Editing an antibody Fv against a nucleotidyltransferase domain-containing protein

The target is a nucleotidyltransferase domain-containing protein from the PVC group: MDQNINGTIEEIKDRLVPDGIEKLILFGSHAYGTPTEDSDIDLLVVTADQEIPQSFSEKSKVYLRIARRVDDIRRRVPVDLIVHTHPMHEKFLELDSMFSREIRKKGRVIYEKDYASVA

The starting Fv, numbered sequentially along its heavy (H:) and light (L:) chains: VH: QVQLPESGPRLVKPSETLSLTCSVSGESIDSSNYFWTWIRQHPGKGLEWIGNIWYTGTSNYSPSLKTRLTISIDTSKNQFYLRLNSATAADTAVYYCARQHVLDEDDDDSGFAMDVWGQGTTVTVSS VL: DIVMTQSPLSLPVTPGEPASISCRSSQSRLSEYTVIEIDWYLQKPGQSPQLLIYLIFNRFSGVPDRFSGSGSGTYFTLKISRVEAEDVGVYYCMQFKRALETFGQGTKVEIK

The predicted pose of the binder on its target:
């Protein structure tokens, strides 16, 4: 069955939560499709960083910091990884693209840090 | 000093199995630190990734070769192997093995790239 | 299905001058939302390939600082600030994605 996939997702979560991530979202076939053995684990990570990267180099550093935490897993299991800083993710949701709607409506939240209520 | 000599028959007949061995020296392959990789290079052409294997036997295969390809590992002999079934002339190439890091919590100078390569062995598929 | 396209395929150079090699990864619907991981290799004449740059920007141990990597979206560049005679050979970019590796077709650098 898919205990290996669920166990892999749990392992990824356990690697990233101590890094201080705010949210982990599963999308794609493992969240709302019909996964096959060759299907990717599609993940979106929201970090606690409070800046929008201003260059490709800055964006790449944020991505690679997260990707390196799970590189041994990513080399054994096909994983697609998207990494947003907090304000990147807010902007992504505001854009209301086809993909942002997919994440918002169909994404499965695996982990979410408690947010203070809007006061 | 890590070395990865490739060995096996230099001539393979069409429809037979192409079989190669990579013998690792200077380091144990019984380690979670590395994937062990096969790459080939057709005459006058570029590099083509074939696949890799982890010390547990977990492996990844190029989609174009997956149906004919088996990569295996024997940690007691410090070797890993390539088998490519139903060989054709299109499989004529120089075959390399390479070491690829799996990043642990300790940083290294190569990240996850292939930092050690064998010298290559030429395999010709011809009748 | 990933396709890595290198340009130029042949690059004659004069020692002391700069050189630039590009590599473009094919797009998918997710390309604009993620970072593409690229390594660069050099195969000198008669030798096995050797690692130059890993994870887009990082020089491998012993690689001279005249080599640098950069990228933007799906487009990646290897630069040699001042070419030396020992830099001749075929340069390959490689992309890691979903536990698979894909090489570009190579760029042959030679002294003219």
């Amino acid at each position: 069955m898919d205990q290996n996939i669920n166990g892999t997702i749990e392992e990824i979560k356990d690697r990233l939560v101590p890094d201080g991530i705010e949210k982990l979202i599963l999308f794609g076939s493992h969240a709302y499709g019909t996964p096959t053995e060759d299907s990717d684990i599609d993940l979106l990570v929201v970090t606690a960083d409070q800046e929008i990267p201003q260059s490709f180099s800055e964006k790449s550093k944020v991505y690679l910091r997260i990707a390196r935490r799970v590189d041994d897993i990513r080399r054994r299991v096909p994983v697609d990884l998207i990494v947003h800083t907090h304000p990147m993710h807010e902007k992504f949701l505001e854009l209301d693209s086809m993909f942002s709607r997919e994440i918002r409506k169909k994404g499965r939240v695996i982990y979410e840090k408690d947010y203070a209520s809007v006061a | 000093q890590v070395q990865l000599p490739e060995s096996g028959p230099r001539l393979v007949k069409p429809s037979e199995t192409l079989s190669l061995t990579c013998s690792v020296s200077g380091e144990s392959i019984d380690s979670s630190n590395y994937f062990w990789t096969w790459i080939r290079q057709h005459p006058g052409k570029g590099l083509e990734w074939i696949g890799n294997i982890w010390y547990t036997g977990t492996s990844n295969y190029s989609p174009s070769l997956k149906t004919r390809l088996t990569i295996s590992i024997d940690t007691s002999k410090n070797q890993f192997y390539l088998r490519l079934n139903s060989a054709t002339a299109a499989d004529t190439a120089v075959y390399y093995c390479a070491r690829q890091h799996v990043l642990d919590e300790d940083d290294d100078d190569s990240g996850f790239a292939m930092d050690v390569w064998g010298q290559g062995t030429t395999v010709t598929v011809s009748s | 299905d990933i396709v890595m396209t290198q340009s130029p395929l042949s690059l004659p150079v004069t020692p002391g001058e700069p050189a630039s090699i590009s590599c473009r990864s094919s797009q998918s619907r997710l390309s604009e939302y993620t970072v593409i991981e690229i390594d660069w290799y050099l195969q000198k004449p008669g030798q096995s390939p050797q690692l130059l740059i890993y994870l887009i920007f990082n020089r491998f141990s012993g690689v001279p600082d005249r080599f640098s990597g950069s990228g933007s979206g799906t487009y990646f560049t290897l630069k040699i600030s001042r070419v030396e005679a020992e830099d001749v050979g075929v340069y390959y970019c490689m992309q890691f994605k979903r536990a698979l590796e894909t090489f570009g077709q190579g760029t042959k650098v030679e002294i003219k």

The structures and binding effects described here may be plausible, but all are computed and none is measured.

1. What does H:D107S/L:F96Y do, given that H:Asp107 in CDR-H3 has no steady target contact and L:Phe96 in CDR-L3 lies against target Arg74 and Arg75? The pair is predicted to be strongly deleterious, and no reliable bound structure emerges. The added hydroxyl may fit poorly beside the arginines, but this round cannot separate the edits.

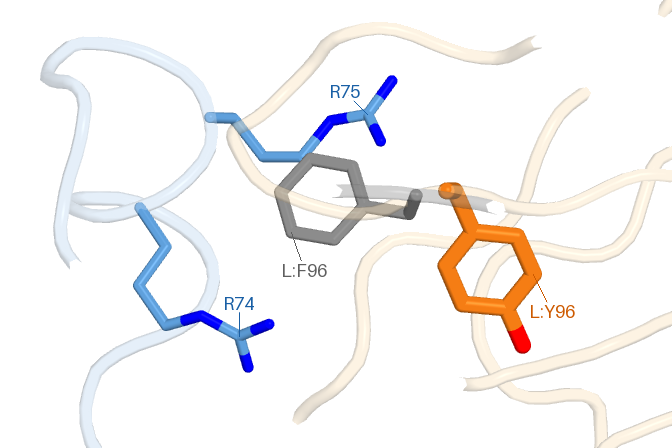
L:F96Y beside target Arg74 and Arg75, with the old side chain gray, the new one orange and target residues blue. Dashes in these pictures mark polar contacts in a single prediction; some don't hold up in repeat predictions, and the text doesn't count them.

2. L:Phe57 in CDR-L2 rests on target Phe56, Ser57 and Ser60, so how does L:F57I fare? It is predicted to be strongly deleterious, leaving the binding mode uncertain. Isoleucine is still hydrophobic, but its branched shape probably cannot replace a flat ring here.

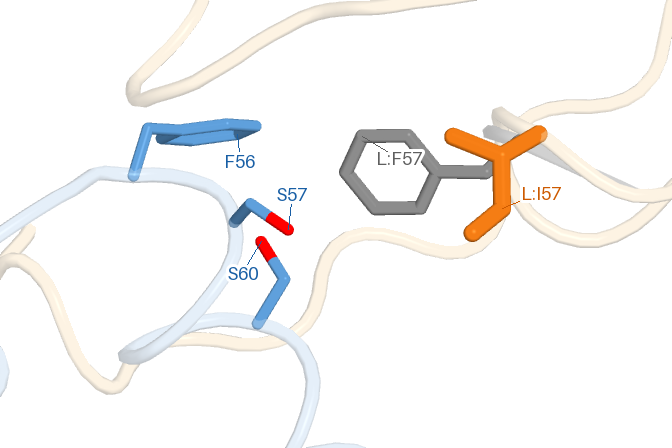
L:F57I overlaid on the template's pose, with target Phe56, Ser57 and Ser60.

3. What follows from H:H101N/L:T34I, where H:His101 in CDR-H3 grazes target Arg75 and L:Thr34 in CDR-L1 hydrogen-bonds to the backbone of target Leu81? A strongly deleterious effect is predicted, and the Fv cannot be placed with confidence. Isoleucine lacks threonine's hydroxyl, which suggests a cause, although the heavy-chain edit may contribute.

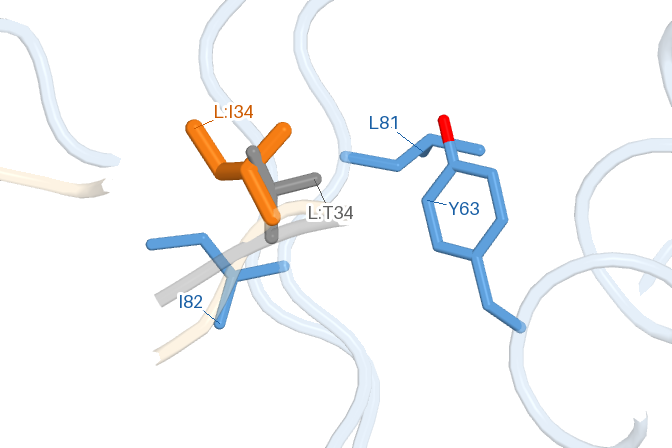
L:T34I with target Tyr63, Leu81 and Ile82.

4. In CDR-L1, L:Leu30 touches target Phe27 and Phe99, while L:Tyr33 touches target Ile82, Phe92 and Phe99. What happens with L:L30W/L:Y33V? This combination is predicted to be strongly deleterious and yields no dependable complex. Tryptophan could crowd this hydrophobic patch, valine could leave it underfilled, or both.

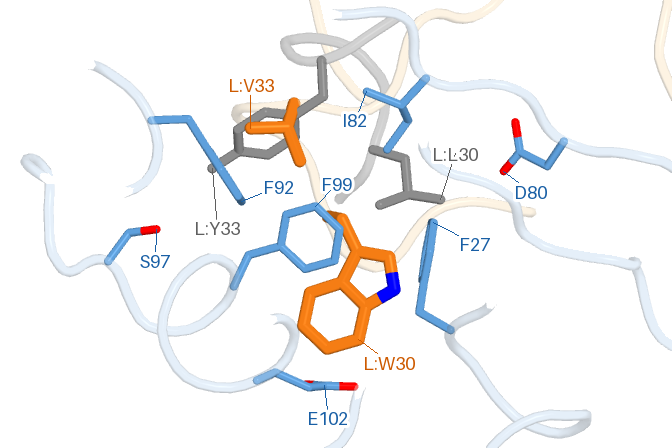
L:L30W/L:Y33V among target residues including Phe27, Ile82, Phe92 and Phe99.

5. How does the design respond to L:I56V/L:A99I, when L:Ile56 in CDR-L2 contacts target Phe56 and L:Ala99 in CDR-L3 contacts target Arg75? The prediction is strongly deleterious, with no trustworthy structure to inspect. Trimming one side chain may cost packing, while enlarging the other may demand room that is unavailable.

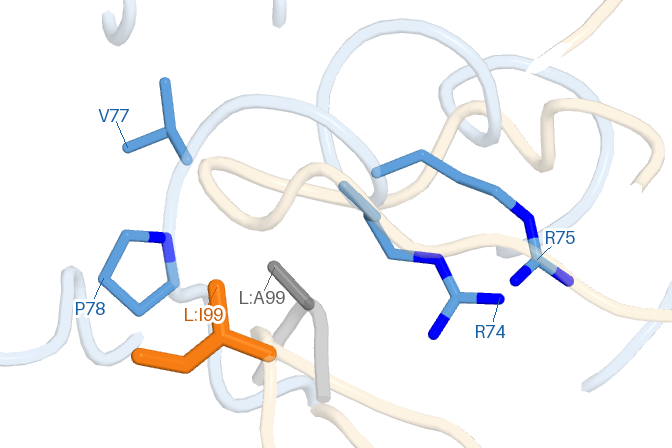
L:A99I overlaid on the template's pose, with target Arg74, Arg75, Val77 and Pro78.

6. H:Val102 in CDR-H3 sits against target Asp72, and L:Glu32 in CDR-L1 only brushes target Lys59. What does H:V102L/L:E32Q bring? It is predicted to be beneficial, and the variant becomes the template, the best design so far and the base for further edits. H:Leu102 has no steady contact, but backbone hydrogen bonds now link L:Gln32 with target Lys59 and H:Asp107 with target Arg68. The loops may settle more favorably, though neither edit can be credited alone.

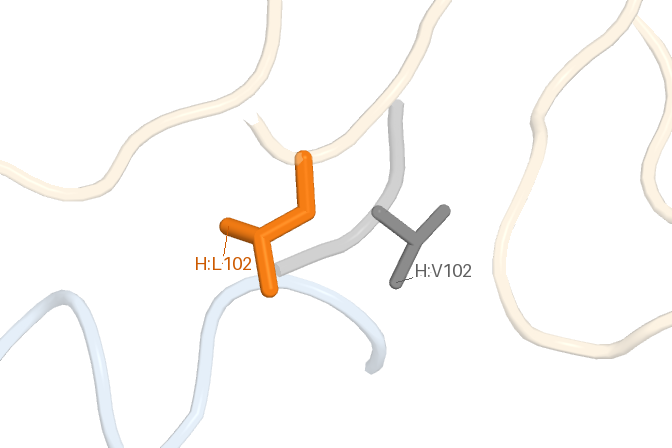
H:V102L with the earlier binder overlaid on the new pose and no target residue near enough to draw.

7. What is the effect of H:F35Y/L:F57L, with H:Phe35 in CDR-H1 lying on target Arg75 and Arg76, and L:Phe57 on target Phe56, Ser57 and Ser60? Together the edits are predicted to be strongly deleterious, and the pose is unresolved. As in round 2, losing the L:Phe57 ring may be enough, so the effect of H:Tyr35 remains unknown.

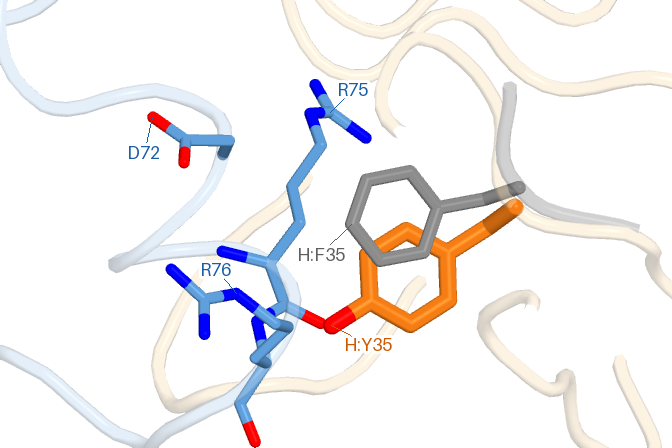
H:F35Y overlaid on the template's pose, with target Asp72, Arg75 and Arg76.

8. H:Trp54 in CDR-H2 leans on target Arg76, and L:Arg29 in CDR-L1 forms a salt bridge with target Glu102. How does H:W54D/L:R29V compare with the template? It is predicted to be strongly deleterious, with no convincing bound arrangement. Aspartate might attract an arginine, but that apparently does not offset giving up both a broad ring and an existing charge pair.

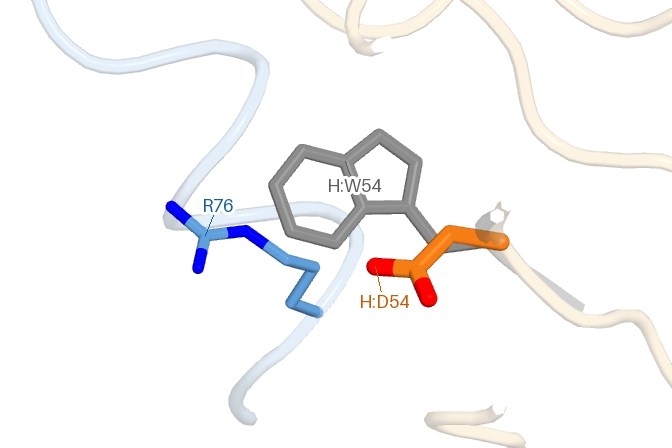
H:W54D overlaid on the template's pose, with target Arg76.

9. What does L:A99Y do at the small CDR-L3 residue touching target Arg75? The edit is predicted to be strongly deleterious. L:Tyr99 reaches target Val77 and Pro78 as well as Arg75, but H:Lys66 loses a salt bridge with target Asp38, and framework residue L:Phe76 leaves target Phe56. The bulky ring may shift the whole Fv, so that local gains cost contacts elsewhere.

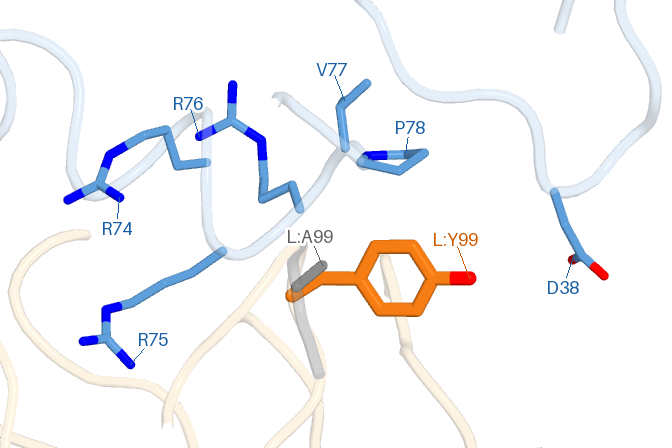
L:A99Y with target residues including Asp38, Arg75, Val77 and Pro78.

10. With L:Arg29 paired to target Glu102, what comes of L:R29H? A deleterious effect is predicted. L:His29 makes no steady contact, probably because histidine is shorter and mostly uncharged. Among other shifts, H:Leu102 gains packing against target Asp72 and Arg75, while H:Phe112 loses its packing against that arginine and H:Asp107 loses its bond to target Arg68.

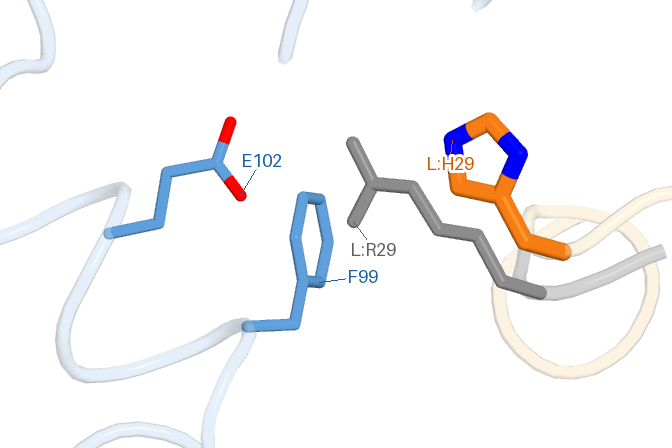
L:R29H with target Phe99 and Glu102.

11. In the template, L:Leu30 touches target Phe99, and L:Glu101 in CDR-L3 forms a salt bridge with target Arg75. Where does L:L30Y/L:E101K lead? The result is predicted to be strongly deleterious, and no reliable pose is found. Lysine would plausibly repel the arginine, and tyrosine may be too large, but their effects cannot be separated.

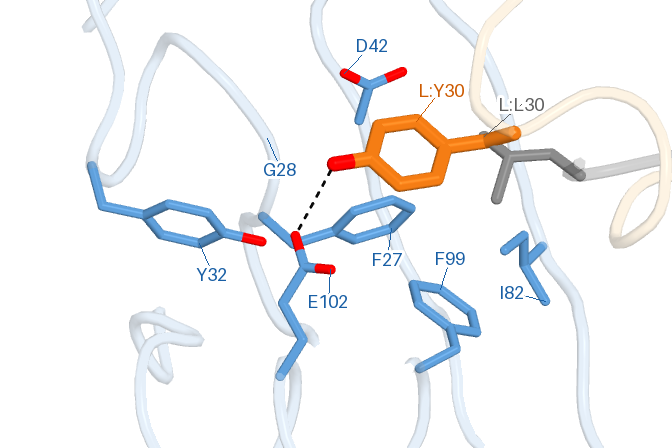
L:L30Y with target residues including Phe27, Ile82 and Phe99.

12. H:Ser110 in CDR-H3 skims target Arg68, while L:Arg98 in CDR-L3 lies along target Asp40, Pro78 and Asp80, forming salt bridges with both aspartates. What does H:S110P/L:R98F change? The pair is predicted to be strongly deleterious. H:Pro110 has no steady contact, and L:Phe98 touches target Val77 and Pro78 with neither salt bridge. The lost charge is a likely cause, though proline may also disturb CDR-H3, where H:Asp107 loses its bond to target Arg68.

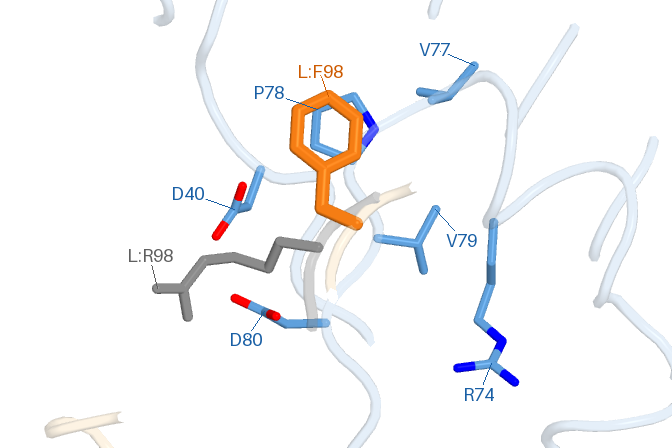
L:R98F with target residues including Asp40, Val77, Pro78 and Asp80.

13. How does L:V35I/L:K97R fare, given that L:Val35 in CDR-L1 meets target Lys59, Ser60 and Tyr63, and L:Lys97 in CDR-L3 scarcely reaches target Asp80? It is predicted to be beneficial, and both edits enter the template. L:Ile35 keeps valine's contacts and adds target Phe56, while L:Arg97 forms a salt bridge with target Asp80, which L:Leu30 now also touches. Either fuller packing or the added charge pair could explain the gain.

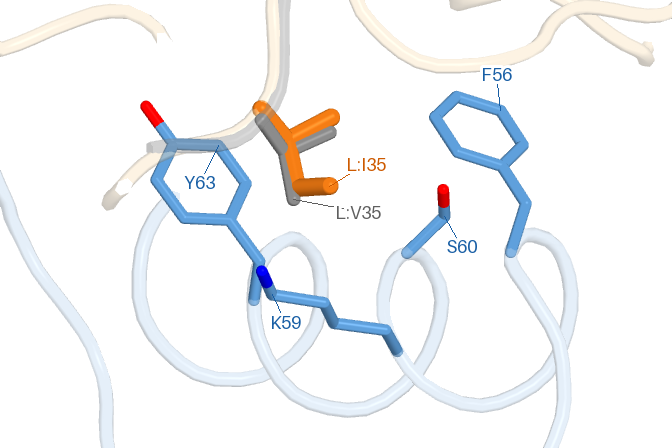
L:V35I with target Phe56, Lys59, Ser60 and Tyr63.

14. L:Leu30 now contacts target Phe27, Asp80 and Phe99, and L:Glu101 still pairs with target Arg75. What about L:L30F/L:E101P? These edits are predicted to be strongly deleterious. L:Phe30 keeps both aromatic partners and trades target Asp80 for Asp42, while L:Pro101 has no steady contact. Also lost are the H:Phe112 backbone bond to target Arg75 and the salt bridges from H:Asp108 to target Arg68 and L:Arg98 to target Asp80. Removing the glutamate may unsettle this polar network, although, as in round 11, L:Leu30 changes too.

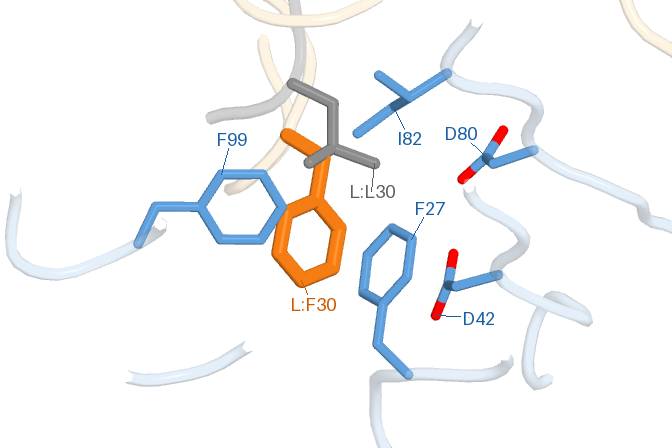
L:L30F with target Phe27, Asp42, Asp80, Ile82 and Phe99.

15. What does H:Y34A do at a CDR-H1 position with no steady target contact? It is predicted to be beneficial and joins the template. H:Ala34 makes no steady contact either, and the H:Phe112 backbone bond to target Arg75 disappears. The contacts do not explain the improvement.

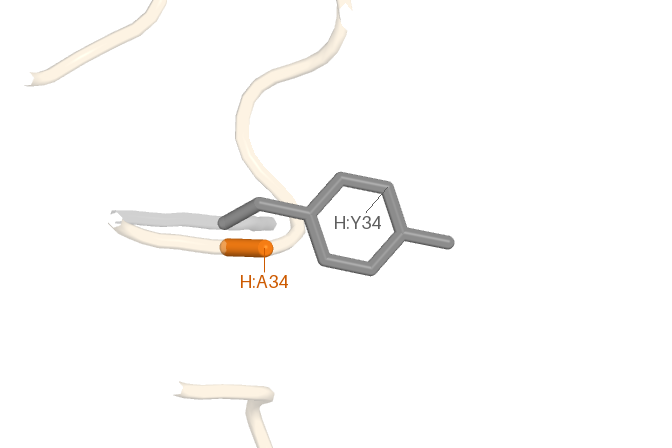
H:Y34A, with no target residue near enough to draw.

16. H:Asp107 has a backbone hydrogen bond to target Arg68, so what happens with H:D107S alone? The edit is predicted to be neutral, and the template stays. H:Ser107 only grazes the arginine, suggesting that the bond matters little. This also points toward L:F96Y as the harmful edit in round 1, although the template has since changed.

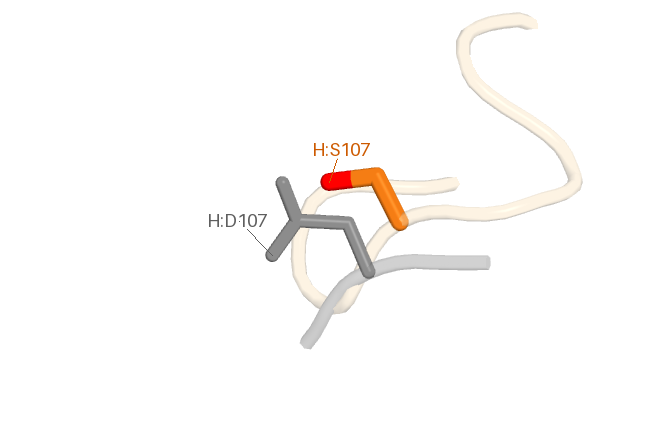
H:D107S, with no target residue within drawing range.

17. How does L:R98K affect the residue that lies along target Asp40, Pro78 and Asp80 and pairs with both acids? A neutral effect is predicted, so the template keeps arginine. L:Lys98 preserves the packing and both salt bridges. Read alongside round 12, this suggests that a long, positive side chain is what counts here.

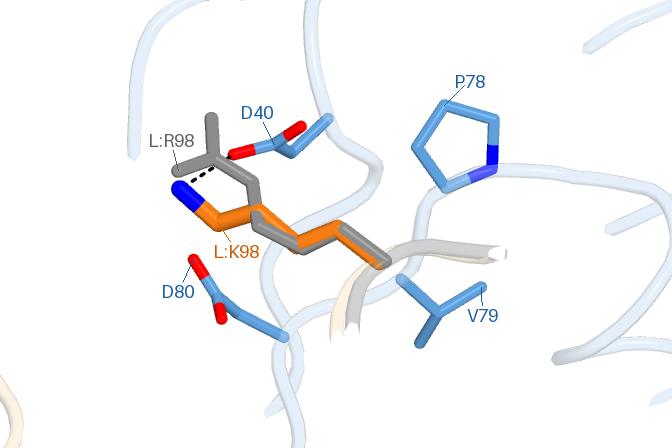
L:R98K with target Asp40, Pro78, Val79 and Asp80.

The best design overall is the template from round 15, carrying H:Y34A/H:V102L/L:E32Q/L:V35I/L:K97R. Together these edits are predicted to be strongly beneficial relative to the start, and the interface is modelled with confidence.

Its sequence is: VH: QVQLPESGPRLVKPSETLSLTCSVSGESIDSSNAFWTWIRQHPGKGLEWIGNIWYTGTSNYSPSLKTRLTISIDTSKNQFYLRLNSATAADTAVYYCARQHLLDEDDDDSGFAMDVWGQGTTVTVSS VL: DIVMTQSPLSLPVTPGEPASISCRSSQSRLSQYTIIEIDWYLQKPGQSPQLLIYLIFNRFSGVPDRFSGSGSGTYFTLKISRVEAEDVGVYYCMQFRRALETFGQGTKVEIK

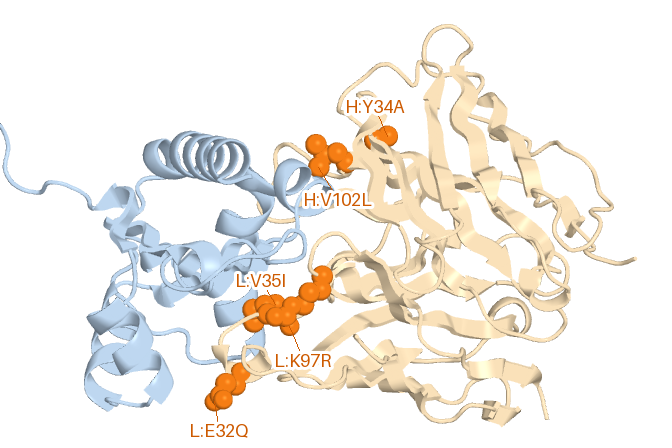
The whole final complex, with the target pale blue, the binder pale orange and side chains that differ from the start as orange spheres.

The predictions favor a binder whose light chain covers the target's hydrophobic patches with closely fitting side chains. Around target Phe56, that means an aromatic ring at L:Phe57, accompanied by L:Ile35, L:Ile56 and L:Phe76. Around target Phe27, Ile82, Phe92 and Phe99, it means L:Leu30 and L:Tyr33, with L:Thr34 bonding to the nearby target backbone, although these positions are tested only in paired edits.

They also favor complementary charges: arginine at L:Arg29 for target Glu102, L:Arg97 for target Asp80, and arginine or lysine at L:Arg98 for target Asp40 and Asp80. The target's Arg74 to Arg76 stretch is met by the acids L:Glu37 and L:Glu101 and by the rings of H:Phe35, H:Trp54, H:Phe112 and L:Phe96. Alanine is preferred over tyrosine at H:Ala34, for reasons the contacts leave open.

The clearest things to avoid, on these predictions, are bulk at L:Ala99, an aliphatic replacement for L:Phe57 and a shorter, uncharged residue at L:Arg29. Paired edits also caution against aromatic residues at L:Leu30, tyrosine at L:Phe96, and removing the charge that L:Arg98 or L:Glu101 offers the target.